A nanobody against blasticidin-S deaminase, mutation by mutation

Our starting design is a nanobody modelled against a bacterial blasticidin-S deaminase, with its CDR2 on a helix near the target's N-terminus and its CDR3 reaching across to a strand.

The target sequence is: MKPLDFSELLVVAKENLNPKMTARNCEAGHVSCALQTTSGTIYTGVAITVPCGIGFCAEHAAIAAMINNDESRISKLVTVYKDGSILAPCGRCREFISQVDDQNDDCQILLENNIVATLAELLPEKWDKPVF

The starting nanobody is: QVQLVESGGGLVQAGGSLRLSCAASGLTSSIKNMGWFRQAPGKEREFVAAILRSGYGFYADSVKGRFTISRDNSKNTQYLQMNSLKPEDTAVYYCAASTTLSIFRAKFYDYWGQGTQVTVSS

Predicted complex (target, then binder):
């Protein structure tokens, strides 16, 4: 099974959007993440935004689904907003991707203007530096 | 629950065409994609094609350019148009439906049809 290119992964991320209010103060589905693992499996997730700092990023949800299926190595990842625009992962998400597998420095992330960056490029000075 | 019913299989000469149909019934609102897998004797079931609710199709490399997946949302039916058939396309073809967008892995498809035989003679 060949890896998807980013245009195909972006289609999956957009298909997964489902913006709605699930409660008075809970927005869900307005941000969607699609990732493909190094084995070729696709996982998706959506954001949950609530007050009091307890919501979830779309990337966190996709990663949780991946981990639940005994995978941790990500090849490609893209995140989209409900208007179809591409979002860069936030700092918490960059750190999370890094910590779930030592090989995820090579994870490719699609950014605006069709720019592709590795996680290593987006998180260059890690707090948990490698050995001397 | 979702039921999937396939039709359109059969025997065809190499270079010929077949059109497979798969009708879905039941609680279909949860289905995020539909697809086709195939299994030849002595081989594992392999991905052939899948289609999203938006109409976007994905194809295995071995069938790209020859097979076309489509859907008719008013009938909850998907179709696999198979052109330029080769003897290596001989297999049982299974319609499948998934409540996820994990397209390629059979294990993420929740509903399966009974299978329809496609035989391509040289």

We number sequentially along each chain. The nanobody's R53 and S54 hydrogen-bond to the target's E15, while its L52, Y56, F58 and L101 cover the helix around V11 and V12. Further along CDR3, residues 102 to 105 meet the target's M1, L4, T41 and I42. All the structures and effects we discuss are model predictions, untested by experiment.

We begin with F104Y, which is predicted to bind worse. The CDR3 phenylalanine lies against the target's M1, L4 and I42. Tyrosine adds a hydrogen bond to E8 but keeps only I42, so here the polar gain seems not to repay the hydrophobic loss. We keep the starting sequence as our working design.

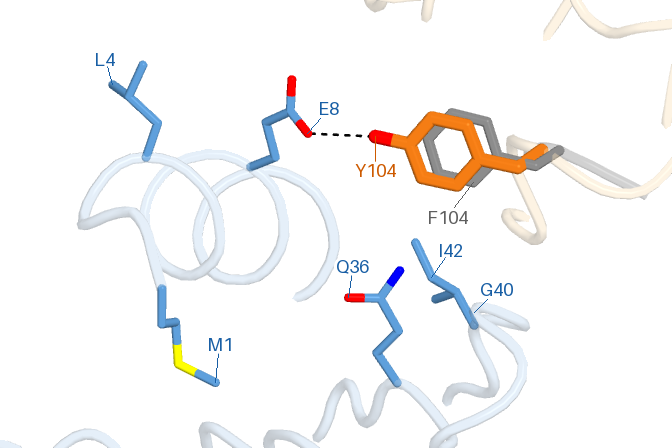
F104Y in orange over the old side chain in gray, with target residues including M1, L4, E8 and I42 in blue. Throughout, dashed lines are the polar contacts of just the one model drawn; the discussion ignores those that don't recur across predictions.

With S54N/K107S, predicted affinity decreases sharply. S54 in CDR2 normally holds the target's E15 through both backbone and side chain, whereas K107 in CDR3 only grazes N69. The variant has no reliable docking, so we cannot say which contacts fail.

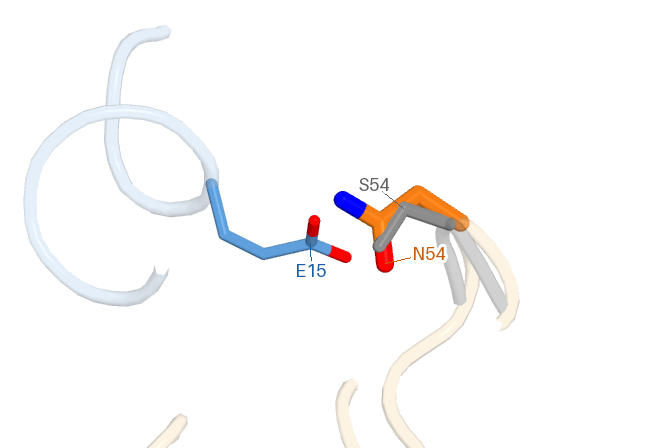
S54N beside the target's E15, with the variant superimposed on the earlier pose.

K32R/R105N is predicted to be advantageous. In CDR1, lysine scarcely reaches the target's N16, while the longer arginine hydrogen-bonds to it. In CDR3, asparagine gives up arginine's bonds to S39 but retains the M1 contact and a bond to T41. We cannot separate their contributions, and both enter the working design.

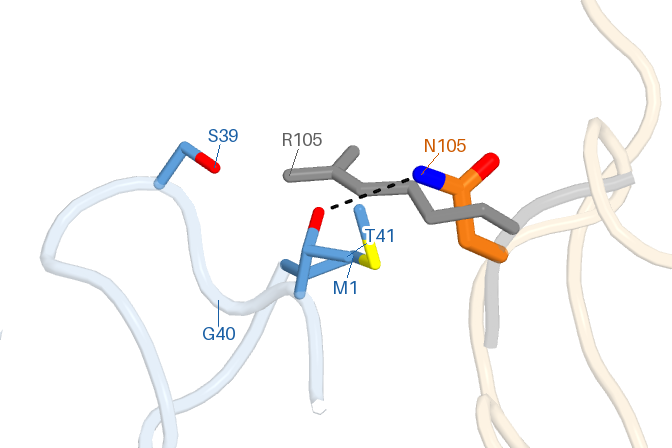
R105N with the target's M1, S39, G40 and T41.

Next comes S54V/F108Y, and the modelled interface deteriorates markedly. Tyrosine at 108, in CDR3, adds hydrogen bonds to the target's Y43 and N69, which phenylalanine simply touches. Valine, however, rests against E15 with neither of serine's bonds. Leaving that carboxylate with fewer partners is a plausible cost.

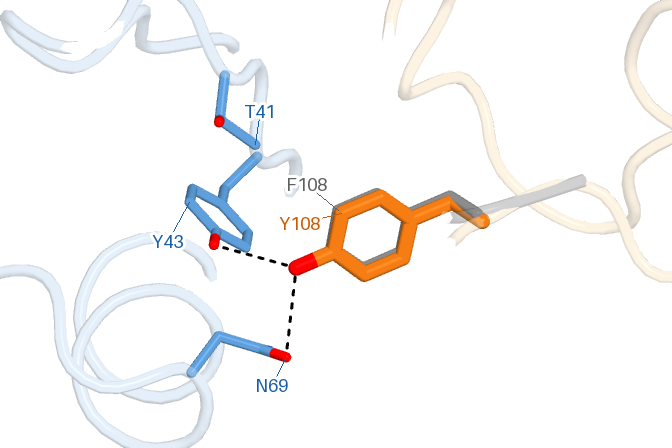
F108Y with the target's T41, Y43 and N69.

Y56S/F108S is predicted to be severely damaging. Two rings become small polar groups: S56 in CDR2 hardly reaches the target's V11, and S108 loses T41, Y43 and N69. The nanobody's F104 also loses contact with M1. Lost packing is the likely cause, though we cannot apportion it.

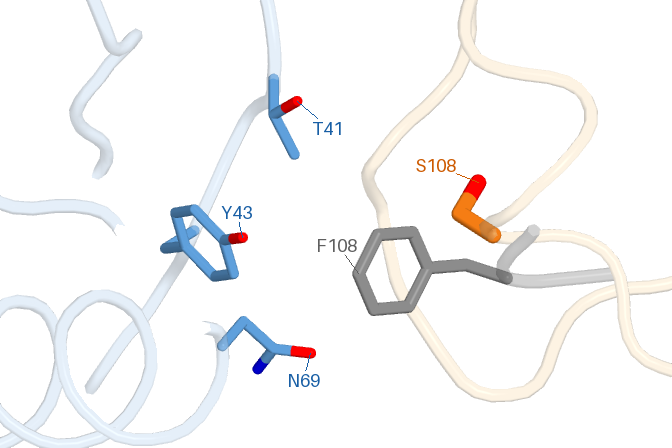
F108S with the target's T41, Y43 and N69.

For S102N/F104Y, predicted affinity increases. Asparagine preserves serine's hydrogen bond to the backbone of the target's I42 and also nestles against that residue. Tyrosine bonds to E8 and lies along K2 and L4, while the nanobody's F58 leaves L4 and V12. Notice that this tyrosine now keeps L4, unlike in our first variant, so its surroundings appear to matter. Both mutations are carried forward.

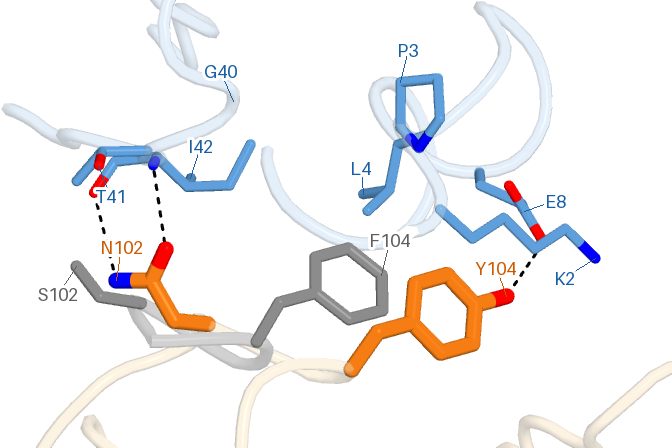
S102N/F104Y with target residues including K2, L4, E8 and I42.

S54Y/N105V is predicted to bind much worse. Valine touches the target's M1, as N105 does by now. Tyrosine leans on E15 and forfeits both of serine's hydrogen bonds, and a new salt bridge from the nanobody's R53 to E15 does not rescue the variant. Suspicion again falls on position 54.

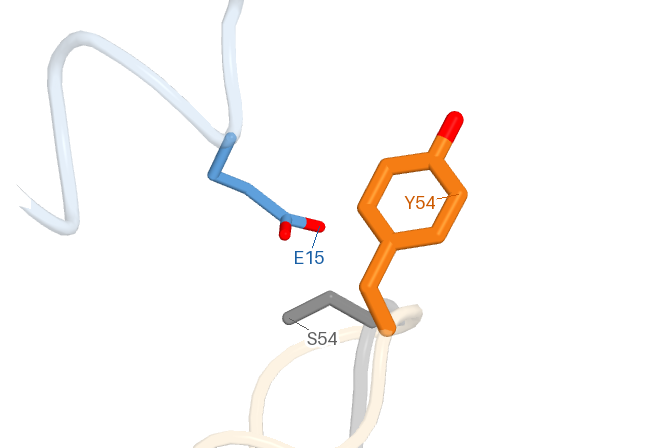
S54Y beside the target's E15.

Now take the reversion Y104F on its own: the modelled interface deteriorates. The ring still meets the target's K2 and L4, but the bond to E8 goes with the hydroxyl. In this background, then, that hydroxyl appears to earn its place.

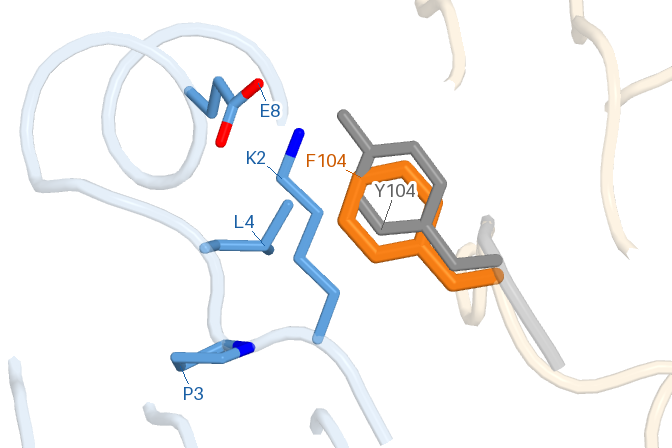
Y104F with the target's K2, P3, L4 and E8.

S54N alone produces a large decrease in predicted affinity. Asparagine still hydrogen-bonds to the target's E15 through its side chain, but the backbone bond disappears, as it does with valine and tyrosine. Polarity is apparently insufficient, and serine's small size may be what lets both bonds form.

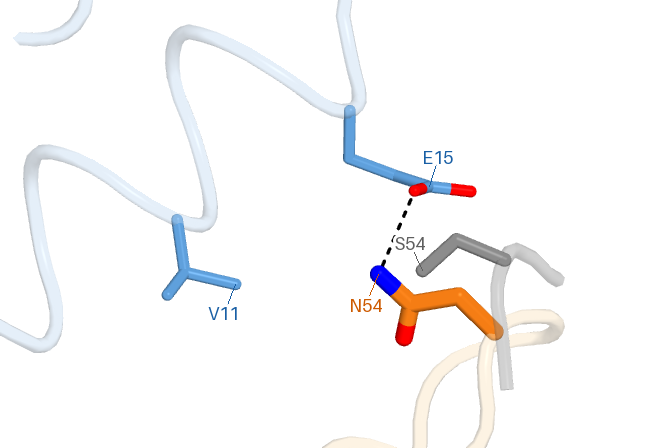
S54N with the target's V11 and E15.

F58N/N102H is predicted to be highly damaging. It removes a CDR2 ring that now rests against the target's E8 and puts a bulkier imidazole beside I42. No convincing complex emerges, so either mutation could be responsible.

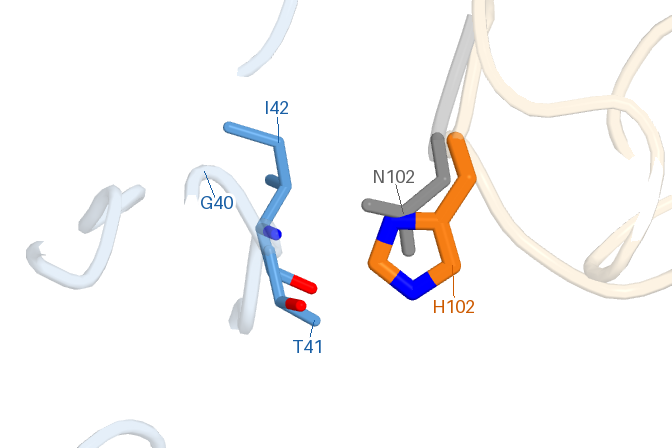
N102H near the target's G40, T41 and I42, with the variant overlaid on the earlier pose.

With R53K/F58K, the modelled interface deteriorates drastically, and the binding position becomes uncertain. R53 bonds to the target's E15 through its backbone, which lysine could in principle do too. That makes the ring lost beside E8 a suspect, although the pair does not isolate it.

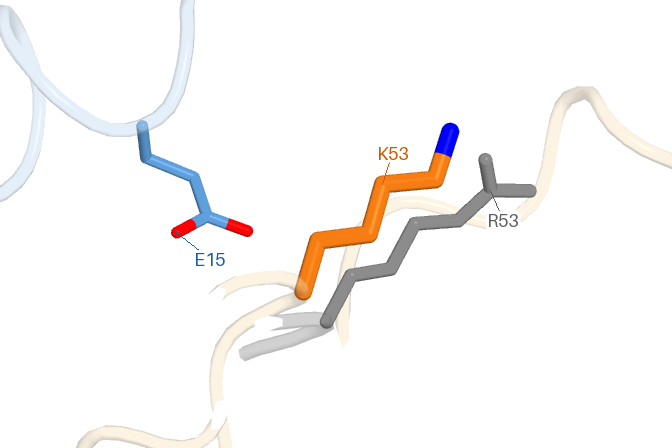
R53K near the target's E15, with the variant placed in the earlier pose.

L52F is predicted to bind better. Leucine in CDR2 touches only the target's E15, whereas phenylalanine also spans V11 and V12. Covering these nonpolar helix residues probably outweighs the loss of a salt bridge between the nanobody's framework D61 and the target's K2. F52 joins the working design.

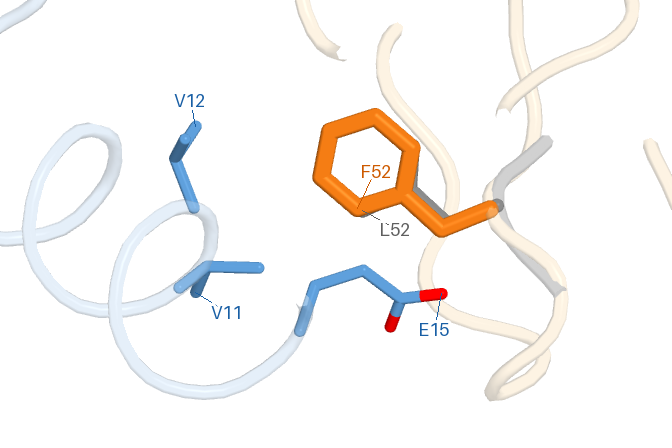
L52F with the target's V11, V12 and E15.

Y56F/Y104F lowers predicted affinity. Each position loses a hydroxyl: F56 still covers the target's V11, but F104 no longer touches or bonds to E8. This agrees with the single reversion at 104, and the returning salt bridge from D61 to the target's K2 does not compensate.

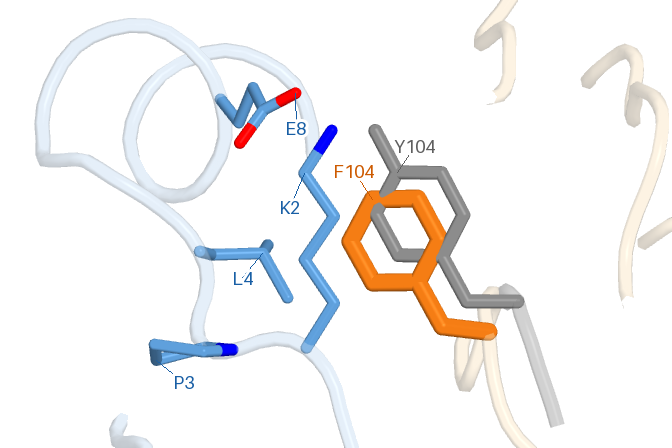
Y104F beside the target's K2, P3, L4 and E8.

L101F/I103F is predicted to be damaging. In CDR3, F101 adds the target's T44 to leucine's contacts with V12, E15 and N16, and F103 touches L4 just as isoleucine does. Meanwhile the nanobody's R32 loses its bond to N16, and its Y104 packs less against E8. The extra bulk may be displacing useful neighbours.

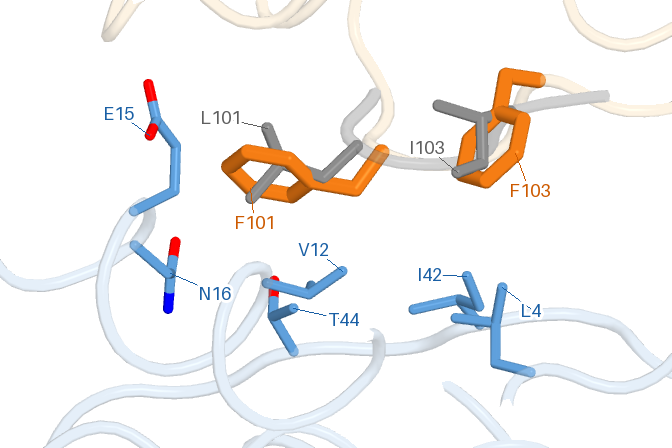
L101F/I103F with the target's L4, V12, E15, N16, I42 and T44.

For F58P, predicted affinity falls steeply, and the model finds no dependable placement. Proline removes the ring beside the target's E8 and also constrains the nanobody's backbone, and either effect could matter. All three variants lacking F58 leave the docking uncertain.

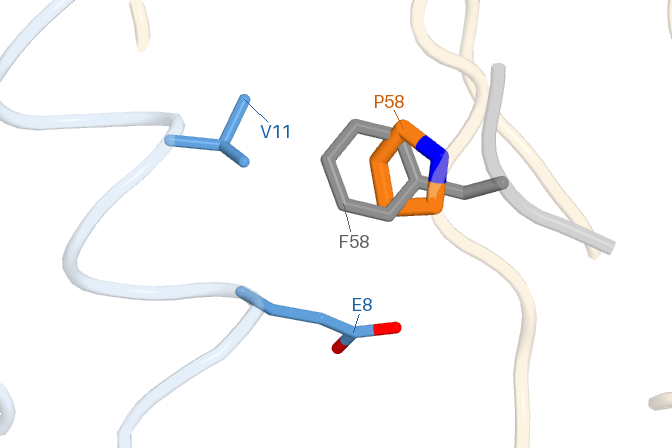
F58P with the target's E8 and V11.

Y104Q is predicted to bind worse. Glutamine can donate hydrogen bonds, yet it touches only the target's M1, abandoning K2, L4 and E8. The ring presumably both supplies packing and holds the hydroxyl within reach of E8.

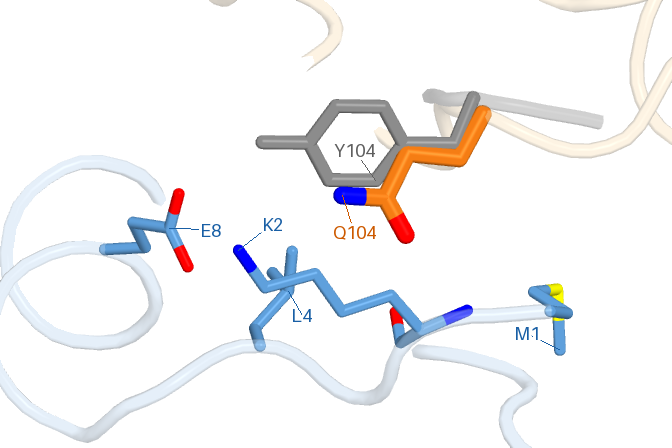
Y104Q with the target's M1, K2, L4 and E8.

Our best design therefore carries K32R/L52F/S102N/F104Y/R105N. It has a confidently modelled interface and is predicted to bind far better than the start.

Its sequence is: QVQLVESGGGLVQAGGSLRLSCAASGLTSSIRNMGWFRQAPGKEREFVAAIFRSGYGFYADSVKGRFTISRDNSKNTQYLQMNSLKPEDTAVYYCAASTTLNIYNAKFYDYWGQGTQVTVSS

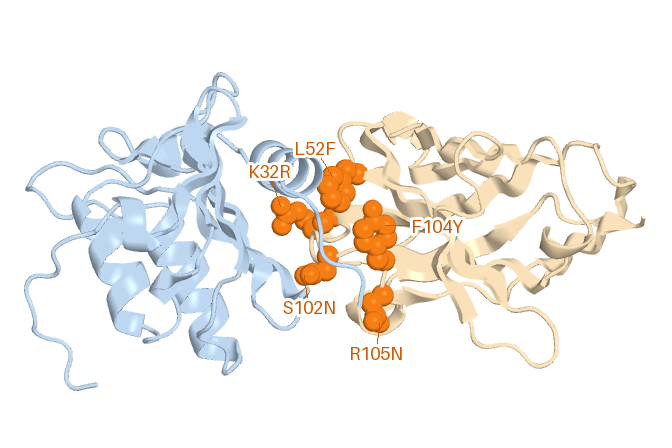
The final complex, with the target pale blue, the nanobody pale orange and the mutated side chains as orange spheres.

So what does this target want? The predictions favor a small serine at nanobody position 54, bonding twice to the target's E15 alongside the backbone of R53. They favor aromatic cover for the helix, with F52 across V11 and V12, F58 beside E8, and probably a ring at 56. At 104 they favor tyrosine, in a setting where it can both touch L4 and bond to E8. R32 reaching N16, N102 against I42 and N105 by M1 belong to the favored set, although each arrived with a partner mutation.

The predictions argue against enlarging 54, replacing F58, stripping the rings from 56 and 108 together, or putting phenylalanine at both 101 and 103. An added hydrogen bond or salt bridge is not enough in these models when it comes at the expense of the helix contacts or the surrounding packing.